A nanobody against chloroplast ribosomal protein L21

The starting design is a nanobody whose CDR3 loop lies along a strand of its target, chloroplast 50S ribosomal protein L21. All structures here are computer models, and the binding outcomes are predictions drawn from them.

Target: MSDITNEESHVHDYAILEISGKQFWIEKEKYYDFNYIPLSDLGDKIIFNRILVLKDHNQFYLGQPFLKKVKIEGIILNHFKGPKTIVYKMNPKKKTRKKYGHRQFYTRVFINSFLIL

Starting binder: QVQLVETGGGSVQAGDSLTLSCAASERIIRNSDLGWYRQVPGKEREPVAALLWRLGKTNYADSVEGRFTISRDNAKNTMYLRMSSLKPEDTAVYYCAAELPLSPSIGYVYWGQGTQVTVSS

Predicted complex (target, then binder):
Amino acid sequence: MSDITNEESHVHDYAILEISGKQFWIEKEKYYDFNYIPLSDLGDKIIFNRILVLKDHNQFYLGQPFLKKVKIEGIILNHFKGPKTIVYKMNPKKKTRKKYGHRQFYTRVFINSFLIL
Amino acid sequence: QVQLVETGGGSVQAGDSLTLSCAASERIIRNSDLGWYRQVPGKEREPVAALLWRLGKTNYADSVEGRFTISRDNAKNTMYLRMSSLKPEDTAVYYCAAELPLSPSIGYVYWGQGTQVTVSS
């Protein structure tokens, strides 16, 4: 027996994650880019633990501040650098100006599962 | 390379008991949140039981509370799921999992390959 029909009749499920003080709206079976997640290879699985909000079918859950029984699994798709940004830093003695190239590192994560206990 | 190995699955009758084992490295068993999940074909993997390493506390899904017990043996580097009063609804592939924290918001998760449990009426 399948409940596929019930899922098609509902507003899409979503969650709101908190990572380093920032909030992210995420949905299953989509990917999102986060700041670099170290020590992870392509295909590795990660868990997001700080879930502020969960919409699951017709049920809405709000954390105080986090939902303790909700975890979200993601799969590492890629690590990549963002666009190069030129940053100039001035020498305090005003003798030289140093040019620095900077690229923000990102990790692309596919949202695989909402794990609700 | 992290490896979790489940054993103990099989076919039993309704009302029977079965104990699953999950062997992993000493580091994983001692330093991770440990858990059991199950999956019926065509459905999402659902949590069954968890052991929170820092608190030494356990959580269970409502459908198994009172019937299943999660535990670990640090000396044997093994986590267990003792299942009693099994029902046909408990038929699934059971996975052990370990969550190793990276930050307050993110952890790594490692899964075993799964072991089949089949409960006949």

Numbering is sequential along each chain, not by an antibody scheme. In CDR3, binder Ser105, Gly107 and Val109 form backbone hydrogen bonds with target Asn49, Ile47 and Lys45, while the binder's framework meets target Leu115 to Leu117. Each mutant is built on and compared with the reference, the best design so far.

Does p.Glu99Val/p.Ser105Arg strengthen the binder's hold? No, predicted binding is far weaker. In the reference, Glu99 forms a salt bridge with target Lys71 and a hydrogen bond with Asn49, while Ser105 bonds to the backbone of target Glu18. Valine cannot make those polar links, and arginine may clash with target Arg50, but the mutant's pose is too uncertain to tell.

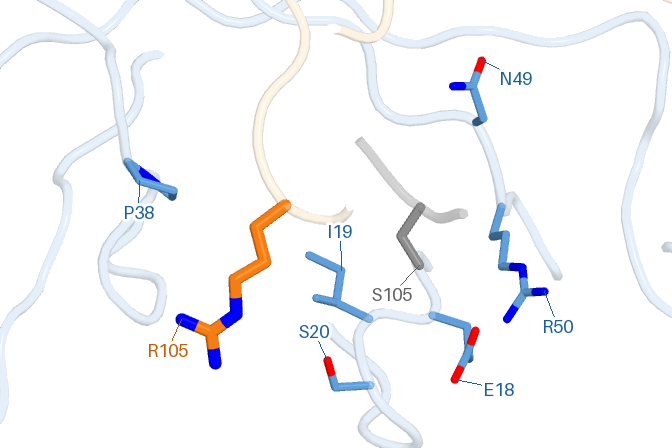
The p.Ser105Arg swap overlaid on the reference pose near target Glu18 and Arg50, with the old side chain gray, the new one orange and target residues blue. In every panel, a dashed line is a polar contact in that particular model; the discussion ignores those that don't recur across predictions.

Is p.Glu99Met/p.Leu102Pro/p.Gly107Ala/p.Val109Thr beneficial, detrimental or neutral? Strongly detrimental, by prediction, with no reliable placement. These CDR3 swaps remove the charge facing target Lys71 and alter residues touching Pro38 and the Lys45 to Ile47 strand, so none can be singled out.

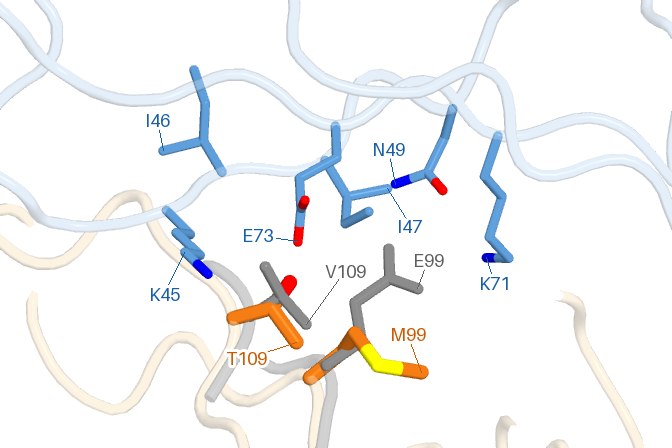
The p.Glu99Met/p.Val109Thr swaps overlaid on the reference pose near target Ile47, Lys71 and Glu73.

Does p.Glu99Arg cost anything in binding? Yes, predicted binding falls. Arginine still touches target Ile47 but loses the links to Asn49 and Lys71. This lone swap suggests that a site beside a lysine prefers a negative charge.

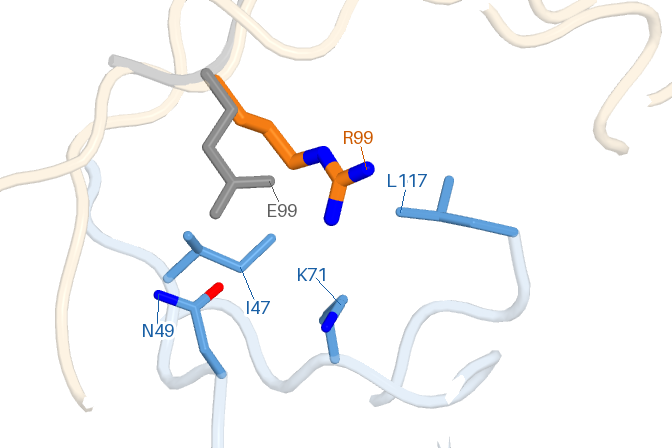
The p.Glu99Arg swap with target Ile47, Asn49 and Lys71.

Would p.Asp33Ser/p.Leu52Glu/p.Tyr108Arg/p.Val109Arg be an upgrade? Yes, a predicted upgrade, and it becomes the reference. In CDR3, Arg108 gives up tyrosine's contacts with target Pro38, Ser40 and Ile46, keeps the backbone bond to Leu39 and gains a salt bridge with Asp44. Arg109 keeps valine's strand contacts and adds a salt bridge with target Glu73. Ser33 in CDR1 and Glu52 in CDR2 make no lasting contact. Pairing with the target's acids plausibly helps, though no swap is isolated.

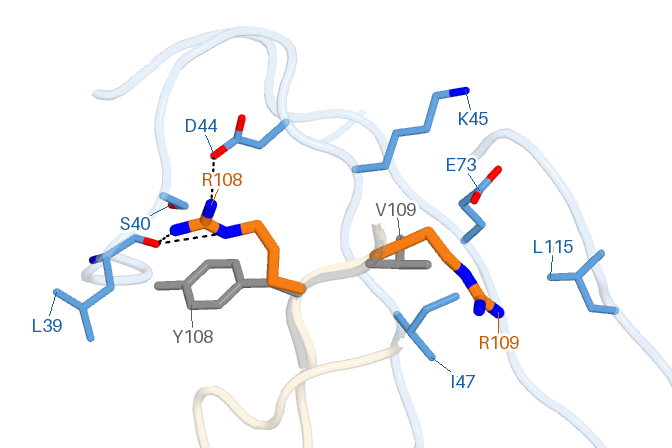
The p.Tyr108Arg/p.Val109Arg swaps with target Leu39, Asp44 and Glu73.

Does the p.Arg109Leu mutant bind more tightly than the reference? No, predicted binding is essentially unchanged, so arginine stays. Leucine keeps the backbone bond to target Lys45, loses touch with Ile47 and rests against Glu73 without a salt bridge. That bridge therefore seems dispensable.

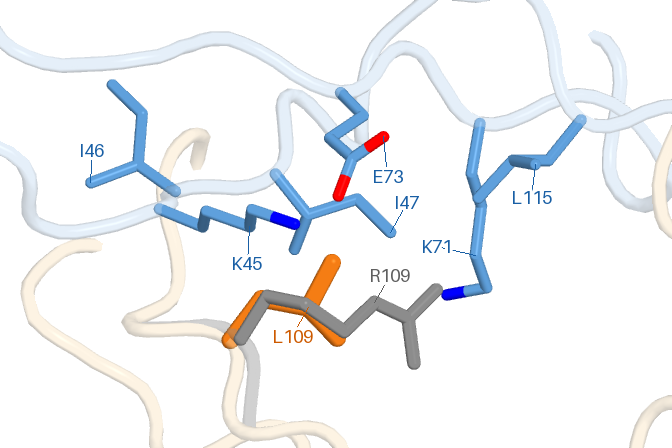
The p.Arg109Leu swap with target Lys45, Ile47 and Glu73.

Does p.Glu99Leu/p.Ser105Gly strengthen the hold? No, modeled binding gets much weaker. Leu99 retains only the contact with target Ile47. Gly105 keeps its backbone bond to Asn49 but has no side chain to reach target Glu18, Ile19 or Arg50. Both positions lose polar links, and either loss could matter.

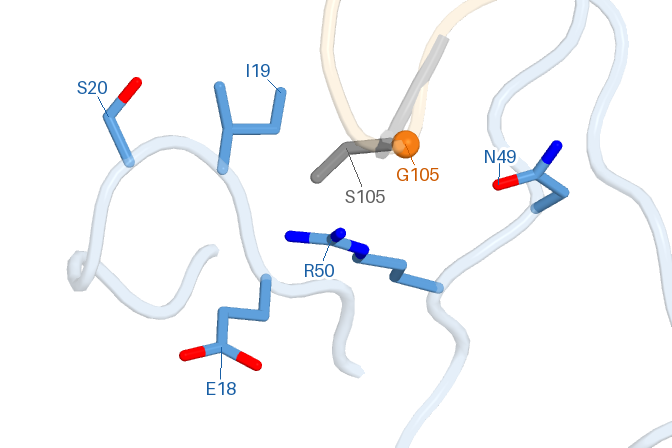
The p.Ser105Gly swap with target Glu18, Ile19 and Arg50.

Which label fits p.Ser105Asn/p.Ile106Met: beneficial, detrimental or neutral? Detrimental, the prediction says. Asn105 loses serine's hold on target Glu18 and Ile19. Met106 still meets target Ile37 and Phe48 but misses Ile46, so the flexible chain may fit this hydrophobic patch less well than branched isoleucine.

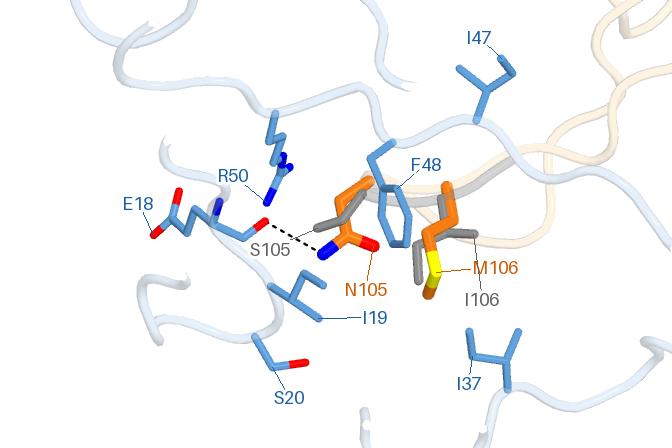
The p.Ser105Asn/p.Ile106Met swaps with target Glu18, Ile37 and Phe48.

Is there a binding cost to p.Arg30Ser? No, predicted binding improves, and the swap is carried forward. Neither residue at this CDR1 position stays in touch with the target, so the contacts do not explain the gain.

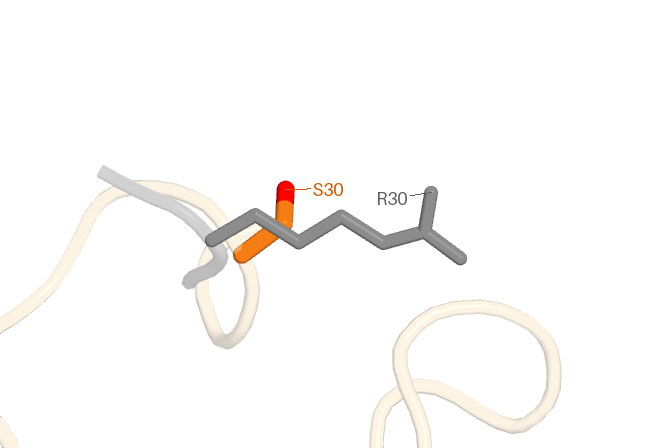
The p.Arg30Ser swap, with no target residue close enough to draw.

Suppose p.Pro104Val/p.Ser105Glu/p.Ile106Leu/p.Arg108Ala were swapped in: would that be an upgrade? No, a predicted downgrade. Glu105 trades the bond to target Glu18 for one to Ser20 and a salt bridge with Arg50. Leu106 exchanges target Ile46 for Ile19, and Val104, like proline, only grazes the surface. Ala108 abandons target Asp44. The new contacts apparently do not repay the losses.

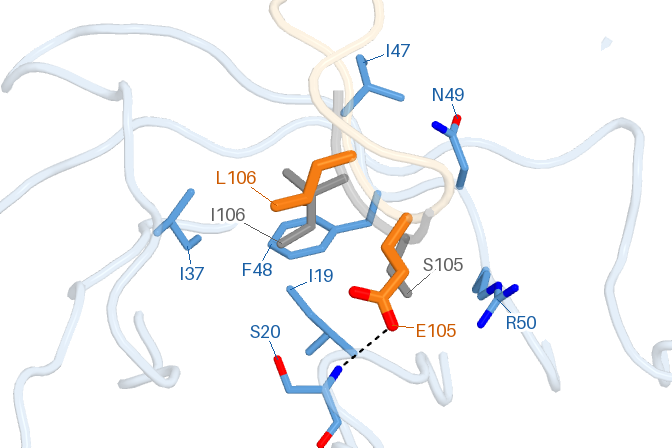
The p.Ser105Glu/p.Ile106Leu swaps with target Ser20, Phe48 and Arg50.

Does p.Leu102Ile/p.Gly107Met bind more tightly than the reference? No, it is predicted to be far weaker. Ile102 shifts from target Leu39 to Ile37 and Pro38. Met107 keeps the backbone bond to target Ile47 and leans against that residue, while binder Glu99 loses its bond to Asn49. The added bulk may disturb the loop.

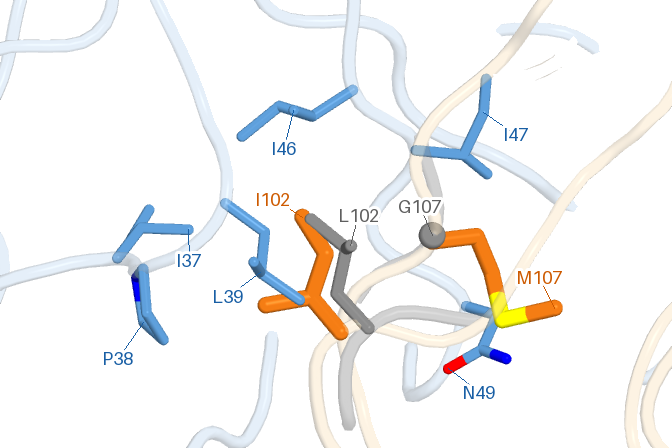
The p.Leu102Ile/p.Gly107Met swaps with target Ile37, Pro38 and Ile47.

Does p.Gly107Ala strengthen the hold? No, computed binding gets weaker. The backbone bond to target Ile47 survives and binder Arg109 bridges to Glu73, but binder Glu99 again loses its bond to target Asn49. Even a methyl group seems unwelcome, perhaps because the loop needs glycine's small size or backbone freedom.

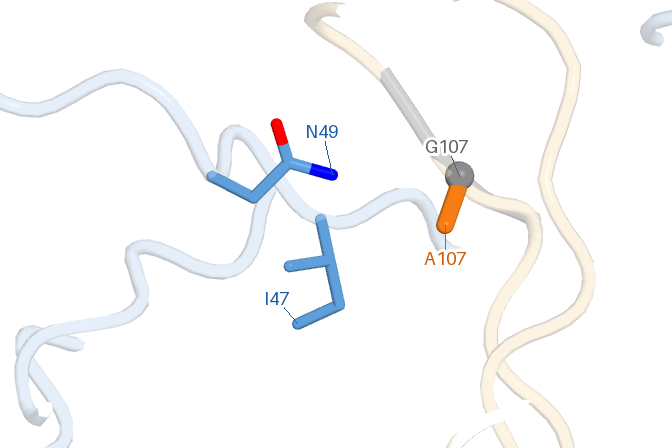
The p.Gly107Ala swap with target Ile47 and Asn49.

Is p.Glu52Leu/p.Asn59Lys/p.Leu102Phe/p.Pro104Asp beneficial, detrimental or neutral? Heavily detrimental in the model, which finds no dependable arrangement. In the reference, Asn59 in CDR2 touches target Leu117 and Leu102 touches Leu39, while Glu52 and Pro104 contribute little or no contact. The cause remains unresolved.

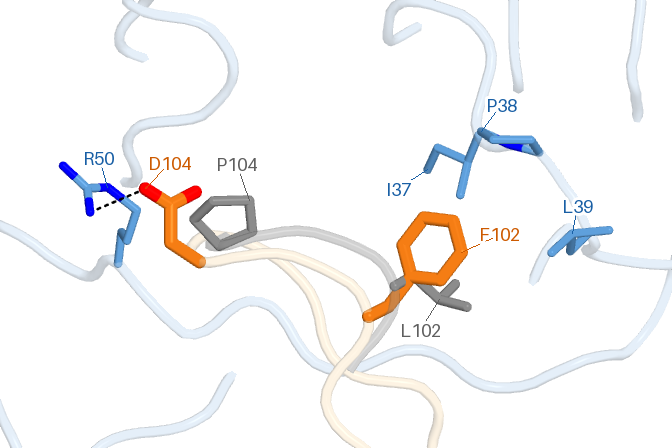
The p.Leu102Phe/p.Pro104Asp swaps with target Pro38, Leu39 and Arg50.

Does p.Trp53Arg/p.Lys57Ser cost any binding? No, it gains predicted binding and becomes the reference. Neither CDR2 position holds the target before or after. Binder Arg108 recovers a hydrogen bond to the backbone of target Leu39, so the benefit may be indirect.

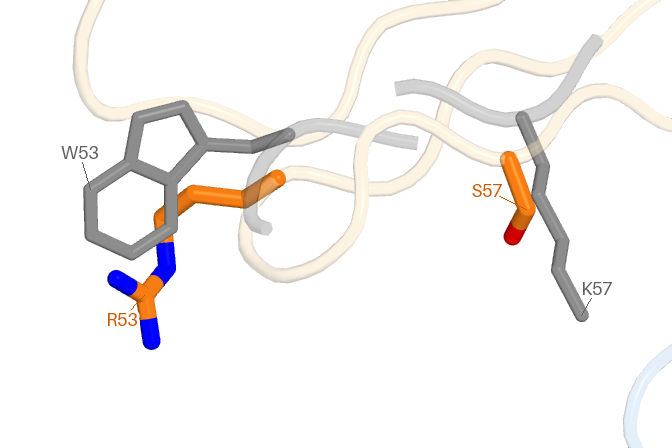
The p.Trp53Arg/p.Lys57Ser swaps, with no target residue near enough to show.

Would p.Glu99Asn/p.Leu102Phe/p.Gly107Lys/p.Arg108Lys be an upgrade? No, a large predicted downgrade, without a trustworthy pose. Lys108 preserves the charge that paired with target Asp44, and Leu102 had only light contact to lose. Removing the partner of target Lys71 and replacing Gly107 are likelier causes, given the earlier single swaps.

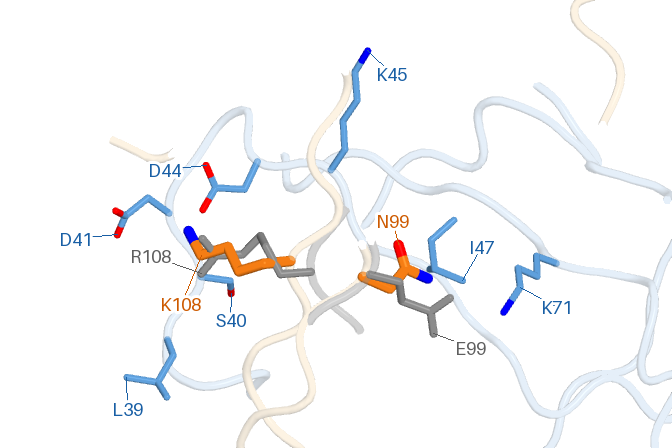
The p.Glu99Asn/p.Arg108Lys swaps overlaid on the reference pose near target Asp44 and Lys71.

Does the p.Ser105Gln/p.Gly107Thr mutant bind more tightly? No, expected binding is much weaker, and its placement is uncertain. Both swaps enlarge small residues whose backbones pair with target Asn49 and Ile47, which may obstruct that close approach.

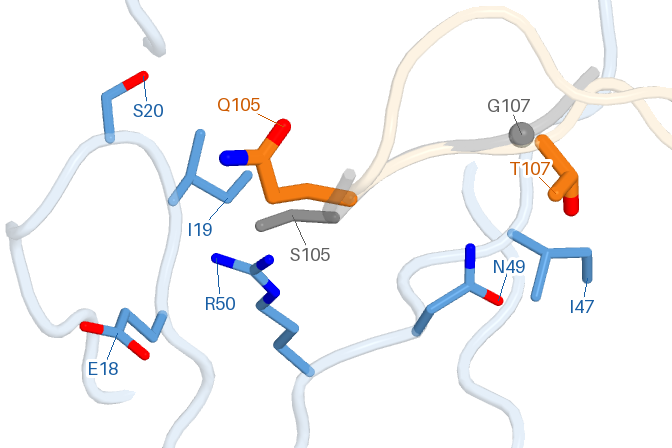
The p.Ser105Gln/p.Gly107Thr swaps with target Glu18, Ile47 and Asn49.

Does p.Glu99His/p.Arg108Glu strengthen the hold? No, predicted binding drops sharply, and the model settles on no convincing complex. His99 removes the acid that paired with target Lys71, and Glu108 would face the like charge of target Asp44. Both salt bridges are presumably forfeited.

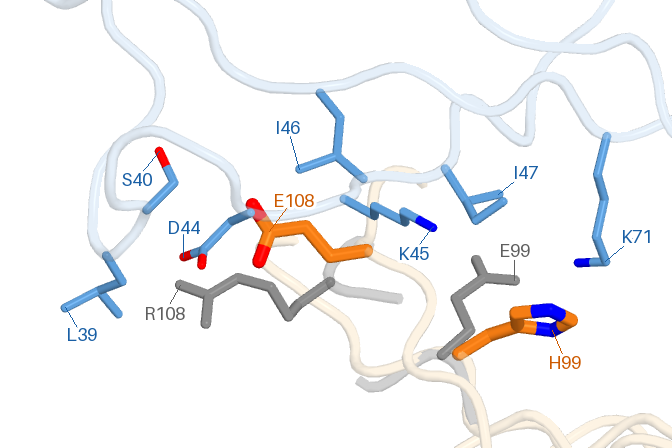
The p.Glu99His/p.Arg108Glu swaps overlaid on the reference pose near target Asp44 and Lys71.

Is p.Glu52Leu/p.Ser57Lys/p.Arg108Leu/p.Arg109Leu best called beneficial, detrimental or neutral? It is predicted to be very detrimental. Leu108 touches target Asp44 but loses the salt bridge and the bond to Leu39. Leu109 keeps its strand contacts and was neutral alone earlier. That casts suspicion on position 108, though the CDR2 reversions could matter despite making no contact.

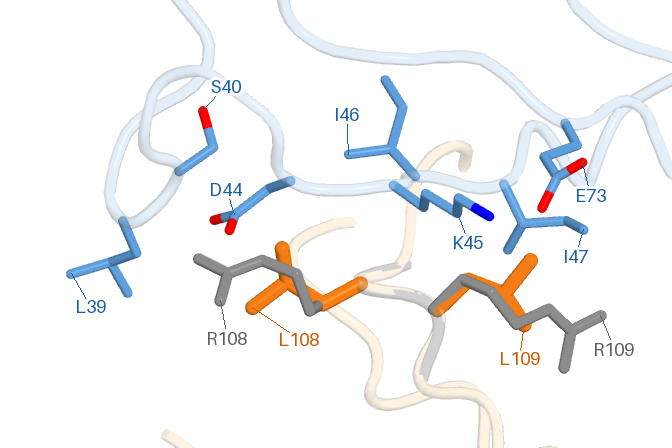
The p.Arg108Leu/p.Arg109Leu swaps with target Leu39, Asp44 and Glu73.

Does p.Asn59Ser/p.Pro104Val/p.Ser105Gln/p.Arg109Leu cost anything? Yes, much predicted binding is lost. Ser59 lets go of target Leu117, and Gln105 bonds to the backbone of target Ser20 instead of Glu18. Val104 remains peripheral, while Leu109 exchanges target Ile46 for Glu73. The losses at 59 and 105 are plausible causes, but cannot be separated.

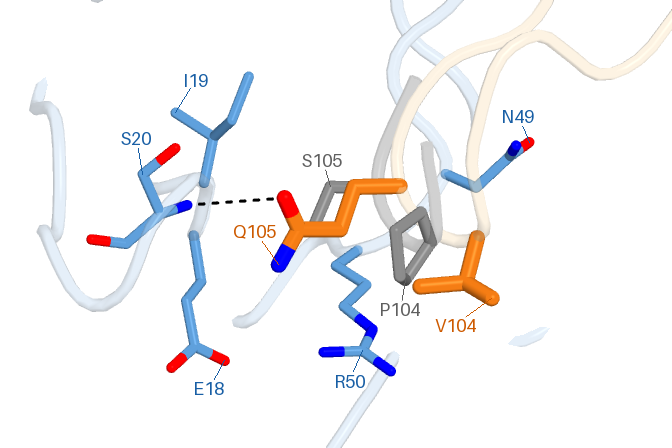
The p.Pro104Val/p.Ser105Gln swaps with target Glu18, Ser20 and Arg50.

The best design overall carries p.Arg30Ser/p.Asp33Ser/p.Leu52Glu/p.Trp53Arg/p.Lys57Ser/p.Tyr108Arg/p.Val109Arg. It is predicted to bind far better than the start, with a confidently modeled interface.

Final binder: QVQLVETGGGSVQAGDSLTLSCAASERIISNSSLGWYRQVPGKEREPVAALERRLGSTNYADSVEGRFTISRDNAKNTMYLRMSSLKPEDTAVYYCAAELPLSPSIGRRYWGQGTQVTVSS

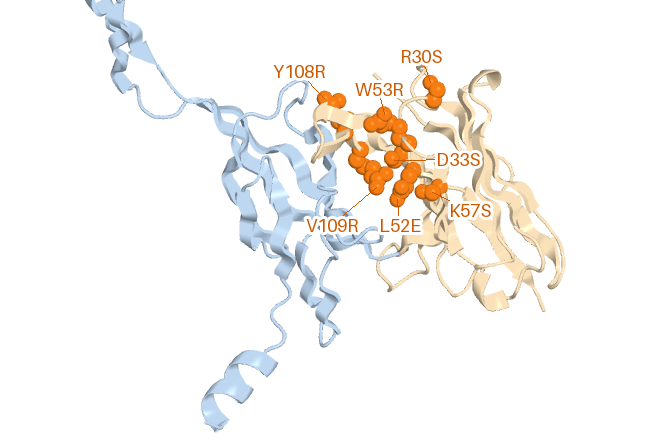
The whole final complex, with the target pale blue, the binder pale orange and side chains that differ from the start as orange spheres.

What does this target want from a binder? The predictions favor a CDR3 that pairs its backbone with target Lys45, Ile47 and Asn49, with Glu99 facing target Lys71 and no side chain at Gly107. They also favor a small hydroxyl at Ser105 for target Glu18, branched Ile106 against target Ile37, Ile46 and Phe48, and Arg108 opposite target Asp44, although these were only changed in combination. Position 109 accepts arginine or leucine, and its salt bridge is absent from the final model.

Outside that loop, binder Tyr37, Pro47 and Asn59 rest against the target's C-terminal residues, and Trp111 bonds to target Glu73. Ser30 and the Arg53/Ser57 pair are favored without direct contact. The predictions argue against removing the acid at 99, adding bulk at 107, replacing Ser105 or giving up the positive charge at 108.